Student: The target is a VapC family toxin of a type II toxin-antitoxin system, from an unclassified Cyanobium.

Target sequence: MALAYIDSCVVIYALEDDPRFGKAARAALAELRQQGLQPVISALVRLECLVQPLALGHSERLHRYHGFLQLFESVRIQDSTFELATELRAQHRLRTPDALHLATALGHNCQALVTNDGRLKKASGSLEIRALAPSD

Starting minibinder: QKLSKEERAKKFNKAFDKALDELVEKALKASGNPEKLKKLRDEMFELFDDFFAEFYEAYKMPQ

Predicted starting complex, target first:
């Protein structure tokens, strides 16, 4: 089964129905299923989604994220993921979270990475970068 | 139907959000139960399939 890795921003936009990217995020998730791709996240996605609601003490929002994140299967970040992220960061001047997302997707042989940042294409190899387009 | 394209999209988005929130609550109650979570993930994808079909029709309709 082919996998598609979902970036944290896509999860956030889809759950909160962001005025600019919410519809695009929800459509991108639906499109993956139509194409037979299994959407997956990682512990880094969970970290990035939960930090703000936790820091702000928004317990209802925090519970929503916990529930929503359980609706995605998760892939592991391992030491080898960090080794690959180190190389990607050095070669392409990526920020650490971006390098880890990309390394996780590559390390699990994902066919696509869904994000709102198309600039990852330079580092992606054969991985398809699916960038969100804002709604009108 | 007698609703405009914009009114149908608004009504659908409200129903979608309500159904998504219900799935989220079920997932919280199903924490630690992999079989229930698998079923809920299938339900979420069915919800997104319905969203995609409605969004596609709304997007392609003339002004």
């Amino acid at each position: 089964m082919a996998l598609a890795y979902i970036d944290s921003c896509v999860v956030i936009y889809a759950l909160e129905d962001d005025p600019r990217f919410g519809k695009a995020a929800r459509a991108a998730l639906a499109e993956l299923r139509q194409q037979g791709l299994q959407p997956v996240i990682s512990a880094l996605v969970r970290l990035e989604c939960l930090v703000q609601p936790l820091a702000l003490g928004h317990s209802e929002r925090l519970h929503r994220y916990h529930g929503f994140l359980q609706l995605f299967e998760s892939v592991r970040i391992q030491d080898s993921t960090f080794e690959l992220a180190t190389e990607l960061r050095a070669q392409h001047r990526l920020r650490t979270p971006d390098a880890l997302h990309l390394a996780t997707a590559l390390g699990h042989n994902c066919q696509a990475l869904v994000t709102n940042d198309g600039r990852l294409k330079k580092a992606s190899g054969s991985l398809e970068i699916r960038a969100l387009a804002p709604s009108d | 139907q007698k609703l405009s394209k914009e009114e149908r999209a608004k009504k659908f988005n409200k129903a979608f959000d309500k159904a998504l929130d219900e799935l989220v609550e079920k997932a919280l109650k199903a924490s630690g139960n992999p079989e229930k979570l698998k079923k809920l993930r299938d339900e979420m994808f069915e919800l997104f399939d319905d969203f995609f079909a409605e969004f596609y029709e709304a997007y392609k309709m003339p002004q």

All structures and outcomes here are model predictions, with no experimental testing behind them.

What does Val24→Ile/Phe48→Leu do to the binder?

Tutor: This mutant is far more likely to bind, by the model, and becomes the reference, our running best. Ile24 meets the target's Arg64, Gly67 and Phe68, as valine did, and Leu48 inherits phenylalanine's contacts with the target's Arg26, Leu29 and Ala30. The fit may be snugger, but unchanged partners leave the gain unexplained.

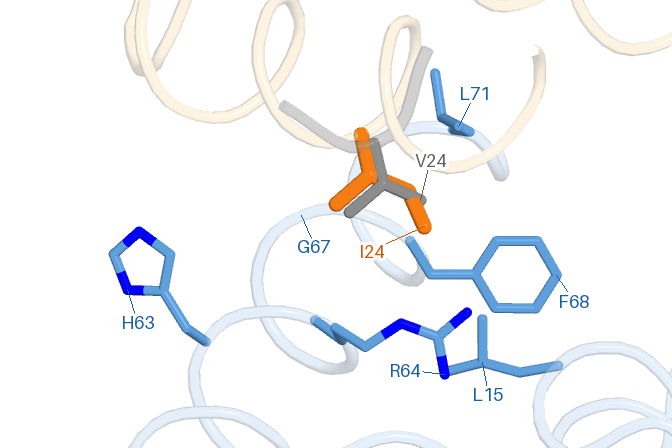
Val24→Ile near the target's Arg64, Gly67 and Phe68, with the old side chain gray, the new one orange and target residues blue. Here and below, any dashes link polar atoms that lie close in one sampled model; a bond that most other predictions lack is treated as absent in the text.

Student: What about Leu20→Trp/Leu28→Tyr/Ser31→Gln/Phe55→Asp?

Tutor: The set is computed to be about neutral, so the reference stays. Trp20 adds the target's Arg26 to its Phe68 contact, and Tyr28 keeps leucine's partners. However, Gln31 loses serine's hydrogen bond to the target's Gln70, and Asp55 lets go of its Lys23. Gains and losses may cancel.

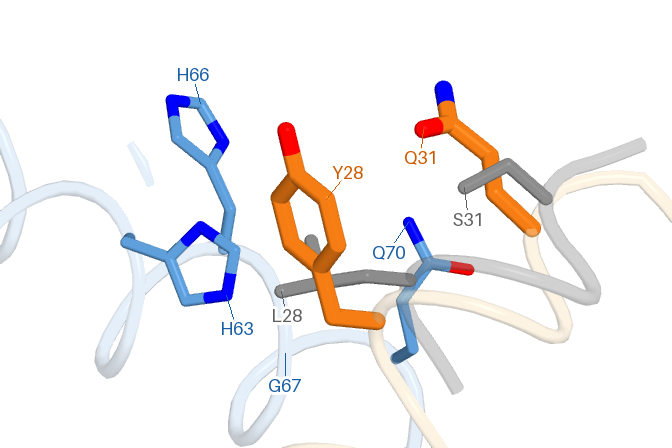
Leu28→Tyr/Ser31→Gln beside the target's His63, His66, Gly67 and Gln70.

Student: And Leu20→Pro/Leu37→Arg/Arg41→Glu?

Tutor: Binding is far less likely, by the model, and no reliable complex emerges. Proline could distort the first helix where Leu20 meets the target's Phe68. Arg41 normally hydrogen-bonds to the backbone of the target's Gln70, which glutamate cannot mimic, and Leu37 rests against that same residue.

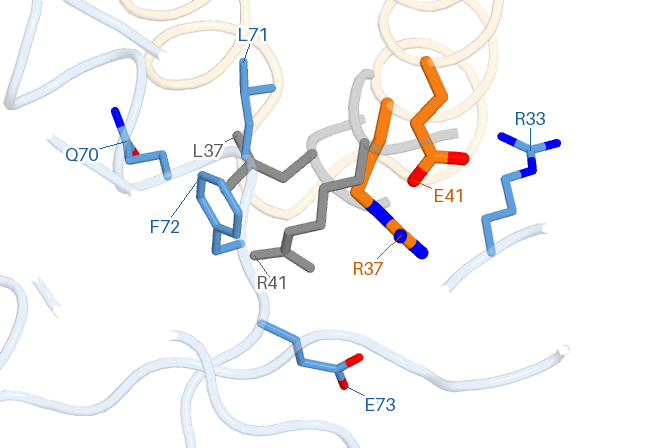
Arg41→Glu/Leu37→Arg overlaid on the reference pose, near the target's Gln70, Leu71 and Glu73.

Student: How does Asp17→Val/Phe45→Met/Phe52→Gly fare?

Tutor: It is computed to be favorable and becomes the reference. Val17 gives up a salt bridge to the target's Arg26 but removes a negative charge near the target's own Asp17, perhaps easing repulsion. The binder's Asn13 now hydrogen-bonds to both. Met45 keeps the target's Arg33 and Pro39, while Gly52 sheds phenylalanine's contacts.

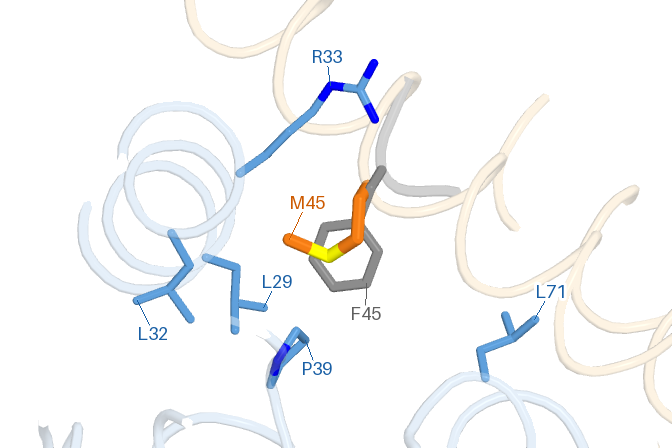
Phe45→Met among the target's Leu29, Arg33 and Pro39.

Student: What happens with Asp21→Asn/Glu25→Arg/Ala27→Lys?

Tutor: The model makes this mutant far less likely to bind and cannot place it confidently. Asn21 lacks the charge for aspartate's salt bridge to the target's Arg64. The binder's Ala27 sits against the target's Gly67 and Leu71, where lysine may not fit. Glu25 only grazed the target's His63.

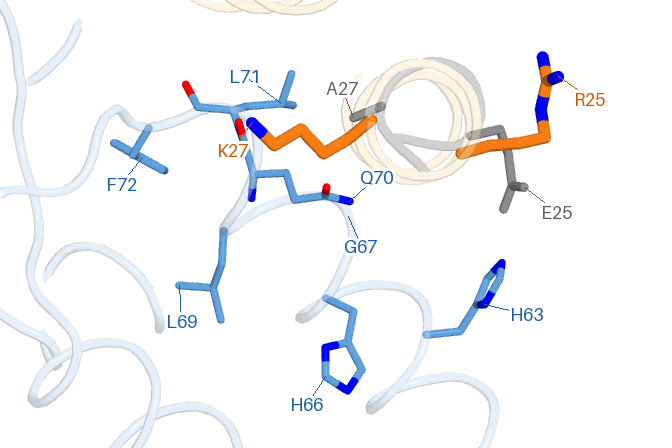
Ala27→Lys/Glu25→Arg overlaid on the reference pose, by the target's His63, Gly67 and Leu71.

Student: And Phe16→Tyr/Leu37→Ser/Leu40→Val/Arg41→Lys?

Tutor: These swaps are computed to be strongly unfavorable, with no dependable pose. Lysine keeps Arg41's charge but lacks its broad hydrogen-bonding tip, and serine offers less surface than Leu37. Both changes could loosen the hold on the target's Gln70, though the other swaps may contribute.

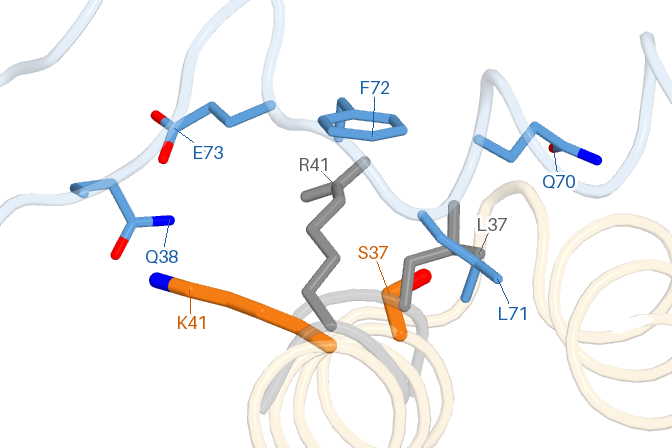
Arg41→Lys/Leu37→Ser overlaid on the reference pose, near the target's Gln70, Leu71 and Glu73.

Student: What of Val17→Gln/Leu40→Ile/Glu46→Ala/Asp49→Ser?

Tutor: It is less likely to bind, by the model. Gln17 gains a hydrogen bond to the target's Arg26, but Ser49 loses aspartate's bond to Gln34. Positions 40 and 46 stay marginal. Removing acidic side chains near the target's positive Arg33 may also cost something.

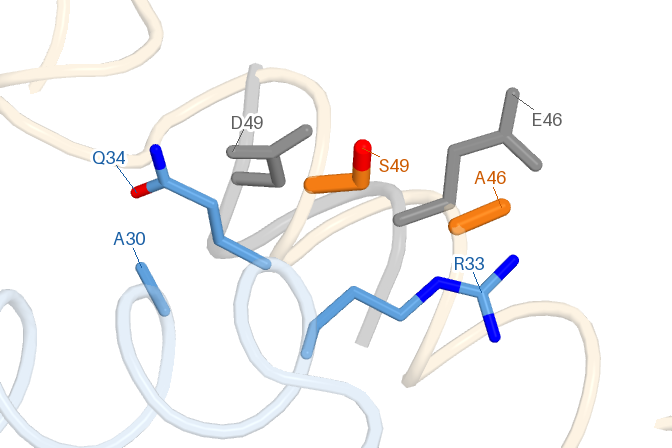
Asp49→Ser/Glu46→Ala by the target's Ala30, Arg33 and Gln34.

Student: How about Asn13→Asp/Leu28→Ala/Met44→Phe/Tyr56→Ile?

Tutor: This combination is computed to be favorable and takes over as the reference. Asp13 replaces asparagine's hydrogen bonds with a salt bridge to the target's Arg26 and contact with its Lys23. Phe44 meets the target's Phe68, Leu71 and Phe72, as methionine did, and a ring plausibly suits that hydrophobic patch. Ile56 newly reaches the target's Gln34, while Ala28 retains only His63. No single swap can claim the credit.

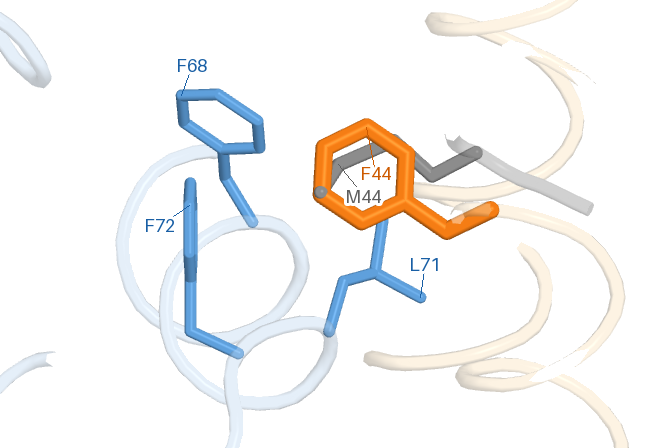
Met44→Phe against the target's Phe68, Leu71 and Phe72.

Student: And Ala27→Lys/Ala28→Val/Phe44→Leu/Leu48→Phe?

Tutor: The mutant is far less likely to bind, by the model, and has no trustworthy pose. Lys27 again puts a long, charged chain where alanine nestles against the target's Gly67, making it a suspect. Leu44 also removes the ring from the hydrophobic patch.

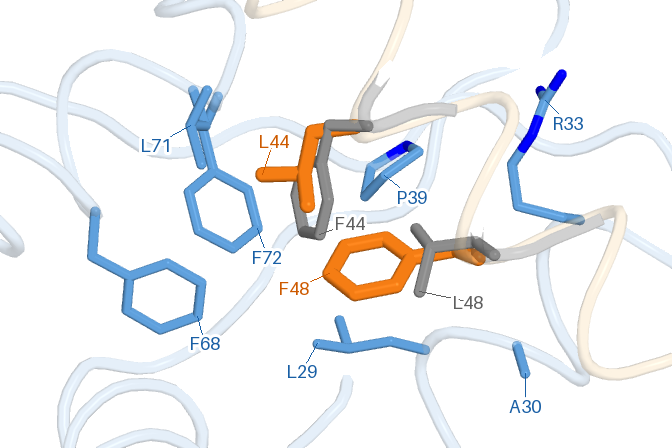
Leu48→Phe/Phe44→Leu overlaid on the reference pose, near the target's Leu29, Arg33, Phe68 and Leu71.

Student: What does Leu23→Asn/Ala28→Ser/Ser31→Thr/Phe51→Glu do?

Tutor: It is computed to be very unfavorable, leaving the pose uncertain. Glu51 puts a charge where phenylalanine covered the target's Ala30, and Thr31 alters the loop residue bonded to its Gln70. Asparagine and serine also favor helices less than the residues they replace, which might weaken the first helix.

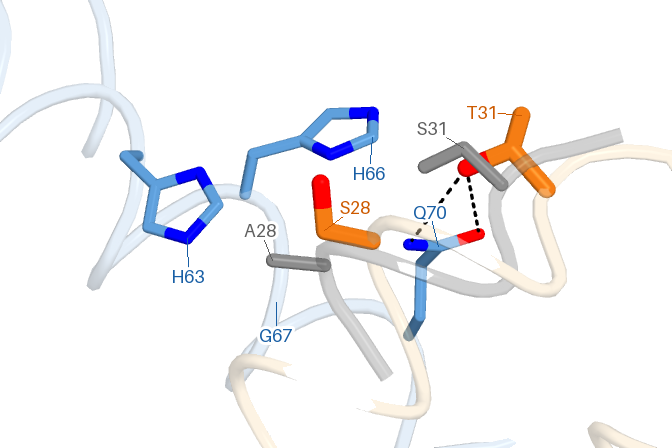
Ala28→Ser/Ser31→Thr near the target's His63, Gly67 and Gln70.

Student: And Leu20→Phe/Leu37→Phe?

Tutor: By the model, binding becomes far less likely, with no convincing placement. The binder's Leu20 touched the target's Phe68, and its Leu37 touched Gln70. Since a mutant with the larger Trp20 held its ground, crowding at position 37 seems the likelier problem.

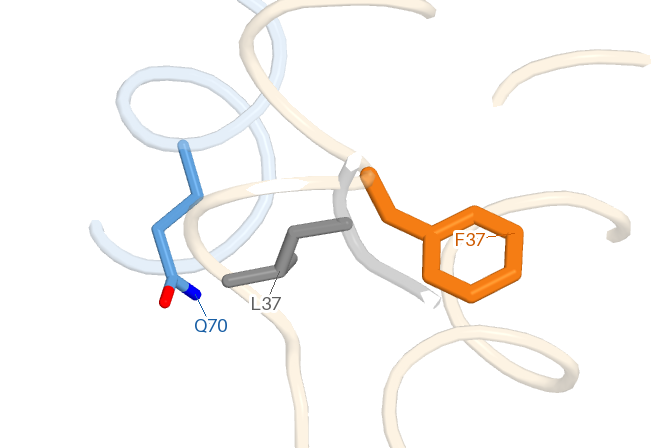
Leu37→Phe overlaid on the reference pose, beside the target's Gln70.

Student: What about Phe44→Ser/Asp49→Tyr/Phe51→Leu?

Tutor: The computed effect is strongly unfavorable. Ser44 leaves the target's Phe68 and Phe72 and only brushes Leu71. Tyr49 still touches the target's Arg33 but forfeits the salt bridge, and Leu51 slips off Ala30. Hydrophobic cover and charge pairing disappear together, and either could matter.

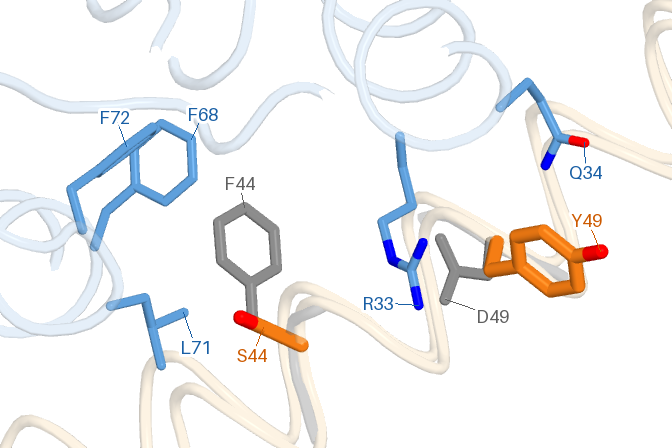
Asp49→Tyr/Phe44→Ser with the target's Arg33, Gln34, Phe68, Leu71 and Phe72.

Student: How does Leu23→Val/Ile24→Val/Arg41→Pro/Phe44→Met fare?

Tutor: It is far less likely to bind, by the model, and no pose is reliable. Val24 and Met44 both appeared in the well-placed starting design, so suspicion falls more on Pro41. It removes arginine's hydrogen bond to the target's Gln70 and could kink the second helix.

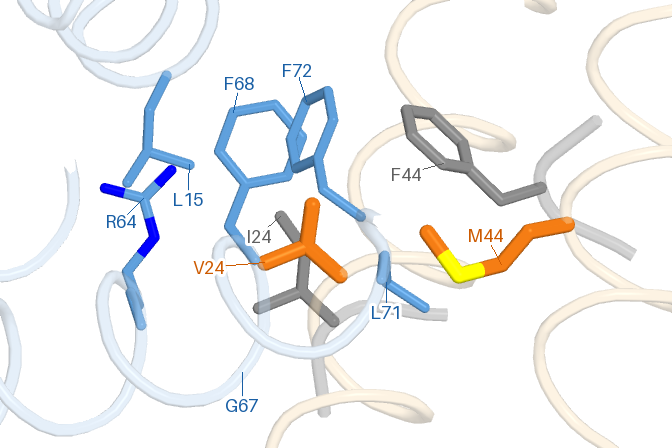
Ile24→Val/Phe44→Met overlaid on the reference pose, near the target's Arg64, Phe68 and Leu71.

Student: And Leu20→Arg/Leu37→Phe/Phe44→Gly/Leu48→Gln?

Tutor: This set is computed to be highly unfavorable, without a credible complex. Arg20 and Gly44 strip hydrophobic partners from the target's Phe68, Gln48 puts a polar group by its Leu29, and the suspect Phe37 returns. Any of these could be responsible.

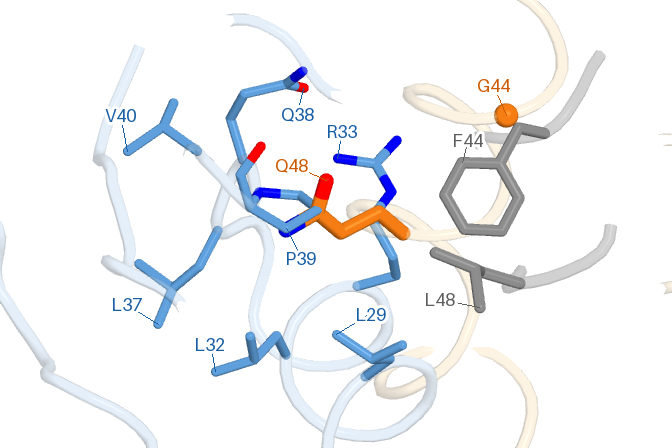
Leu48→Gln/Phe44→Gly overlaid on the reference pose, near the target's Leu29, Arg33 and Pro39.

Student: What happens with Phe16→Leu/Leu48→Phe?

Tutor: The mutant is about as likely to bind, by the model, so the reference stands. Leu16 still lies against the target's Arg26, and Phe48 keeps Leu29, Ala30 and Arg33. Both positions seem to accept either hydrophobic side chain, unless the swaps offset each other.

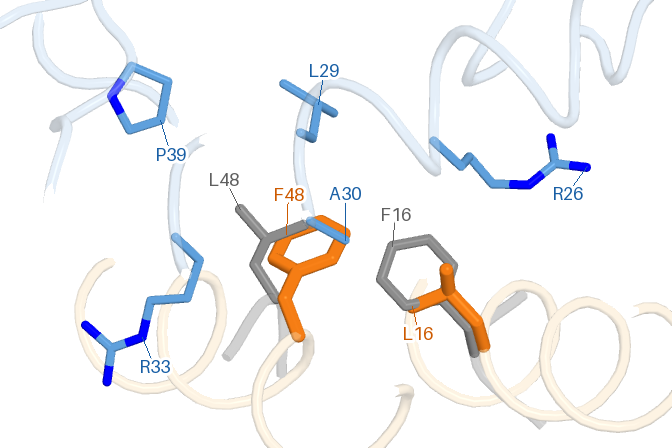
Leu48→Phe/Phe16→Leu by the target's Arg26, Leu29, Ala30 and Arg33.

Student: And Ile24→Val/Ala27→Ser?

Tutor: The pair is computed to be roughly neutral and isn't kept. Val24 retains isoleucine's partners. Ser27 is small enough to stay against the target's Gly67 and Leu71, and adds hydrogen bonds to Gln70 and the Gly67 backbone. Those might compensate for valine's smaller surface, but neither swap is isolated.

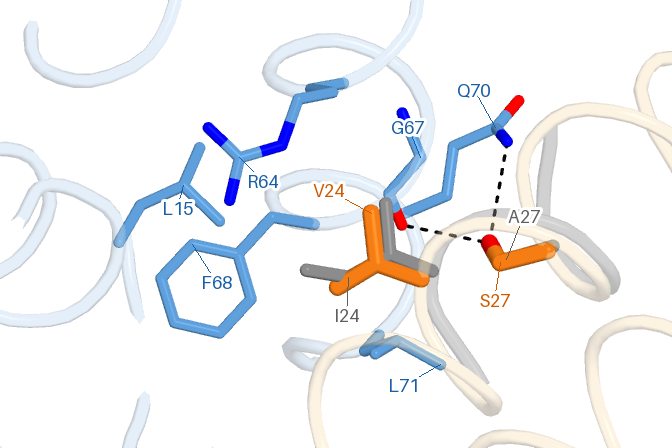
Ile24→Val/Ala27→Ser near the target's Gly67, Phe68, Gln70 and Leu71.

Student: What of Lys10→Asp/Ala19→Lys/Glu35→Lys/Phe55→Arg?

Tutor: This mutant is more likely to bind, by the model, and is the new reference. Asp10 forms a salt bridge with the target's Lys23, replacing a like charge. Arg55 pairs with the target's Glu31 and lies against its Ala27, which phenylalanine only skimmed. Lys19 and Lys35 make no lasting target contact, so the new charge pairs are the likeliest explanation.

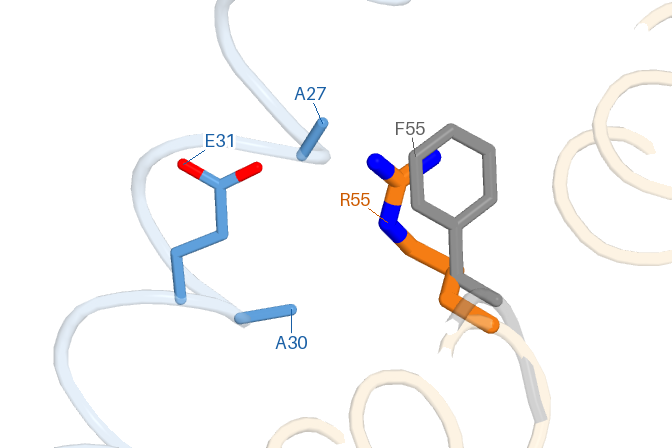
Phe55→Arg beside the target's Ala27, Ala30 and Glu31.

Student: How about Phe16→Val/Phe44→Tyr/Met45→Tyr?

Tutor: It is computed to be unfavorable. Val16 no longer reaches the target's Arg26, and Tyr44 loses Phe68, perhaps because its hydroxyl suits the hydrophobic patch poorly. Tyr45 adds a hydrogen bond to the target's Gln38, apparently without making up the difference.

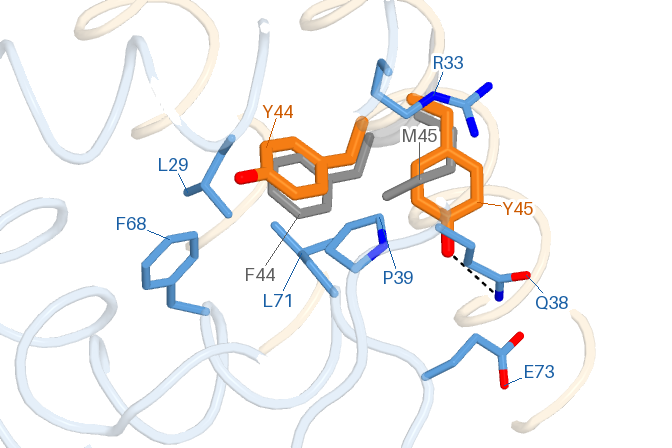
Met45→Tyr/Phe44→Tyr among the target's Arg33, Gln38, Pro39, Phe68 and Leu71.

Student: And Asp13→Glu/Ile24→Ser/Ala28→Gly/Ser31→Tyr?

Tutor: Binding is less likely, by the model. Glu13 preserves the salt bridge to the target's Arg26, so the cost probably lies elsewhere. Ser24 loses the target's Arg64 and Gly67, Gly28 leaves its His63, and Tyr31 trades the Gln70 hydrogen bond for contact with His66.

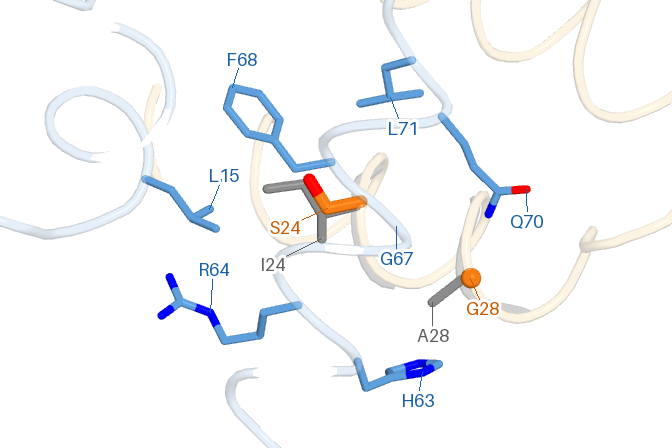
Ile24→Ser/Ala28→Gly near the target's His63, Arg64, Gly67 and Phe68.

Student: Which design comes out best overall?

Tutor: The reference reached with Lys10→Asp/Ala19→Lys/Glu35→Lys/Phe55→Arg, which also carries the earlier accepted swaps. By the model, it is far more likely to bind than the start, and its predicted interface is confident.

Final sequence: QKLSKEERADKFDKAFVKKLDELIEKAAKASGNPKKLKKLRDEFMELLDDFGAERIEAYKMPQ

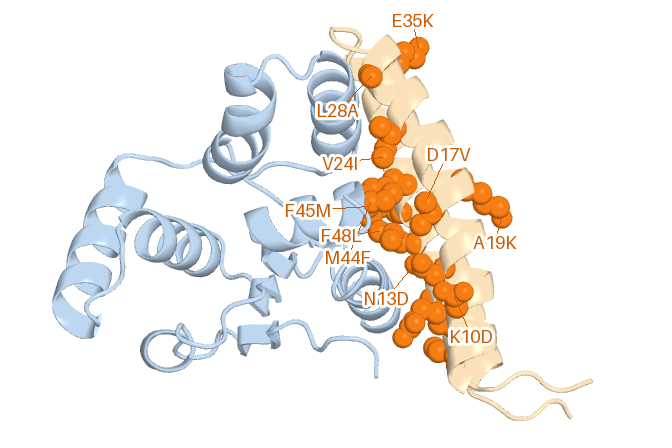
The final complex, with the target pale blue, the binder pale orange and side chains changed from the start as orange spheres.

Student: So what does this target want from a binder?

Tutor: The predictions favor a hydrophobic center. The binder's Leu20, Ile24 and Phe44 cover the target's Phe68, with Phe44 extending to Leu71 and Phe72. Met45, Phe51 and leucine or phenylalanine at 48 cover the target's Leu29, Ala30 and Pro39 region. Near the target's Gly67 and Gln70, they favor a small residue at 27, along with Ser31, Leu37 and Arg41.

Around this center, they favor complementary charges: binder acids at 10, 13, 21 and 49 facing the target's Lys23, Arg26, Arg64 and Arg33 respectively, and Arg55 facing its Glu31.

They argue against helix prolines, lysine at 27, small or polar replacements at 24 and 44, and replacing Leu37 or Arg41. Because the swaps always come in groups, each of these preferences remains an inference.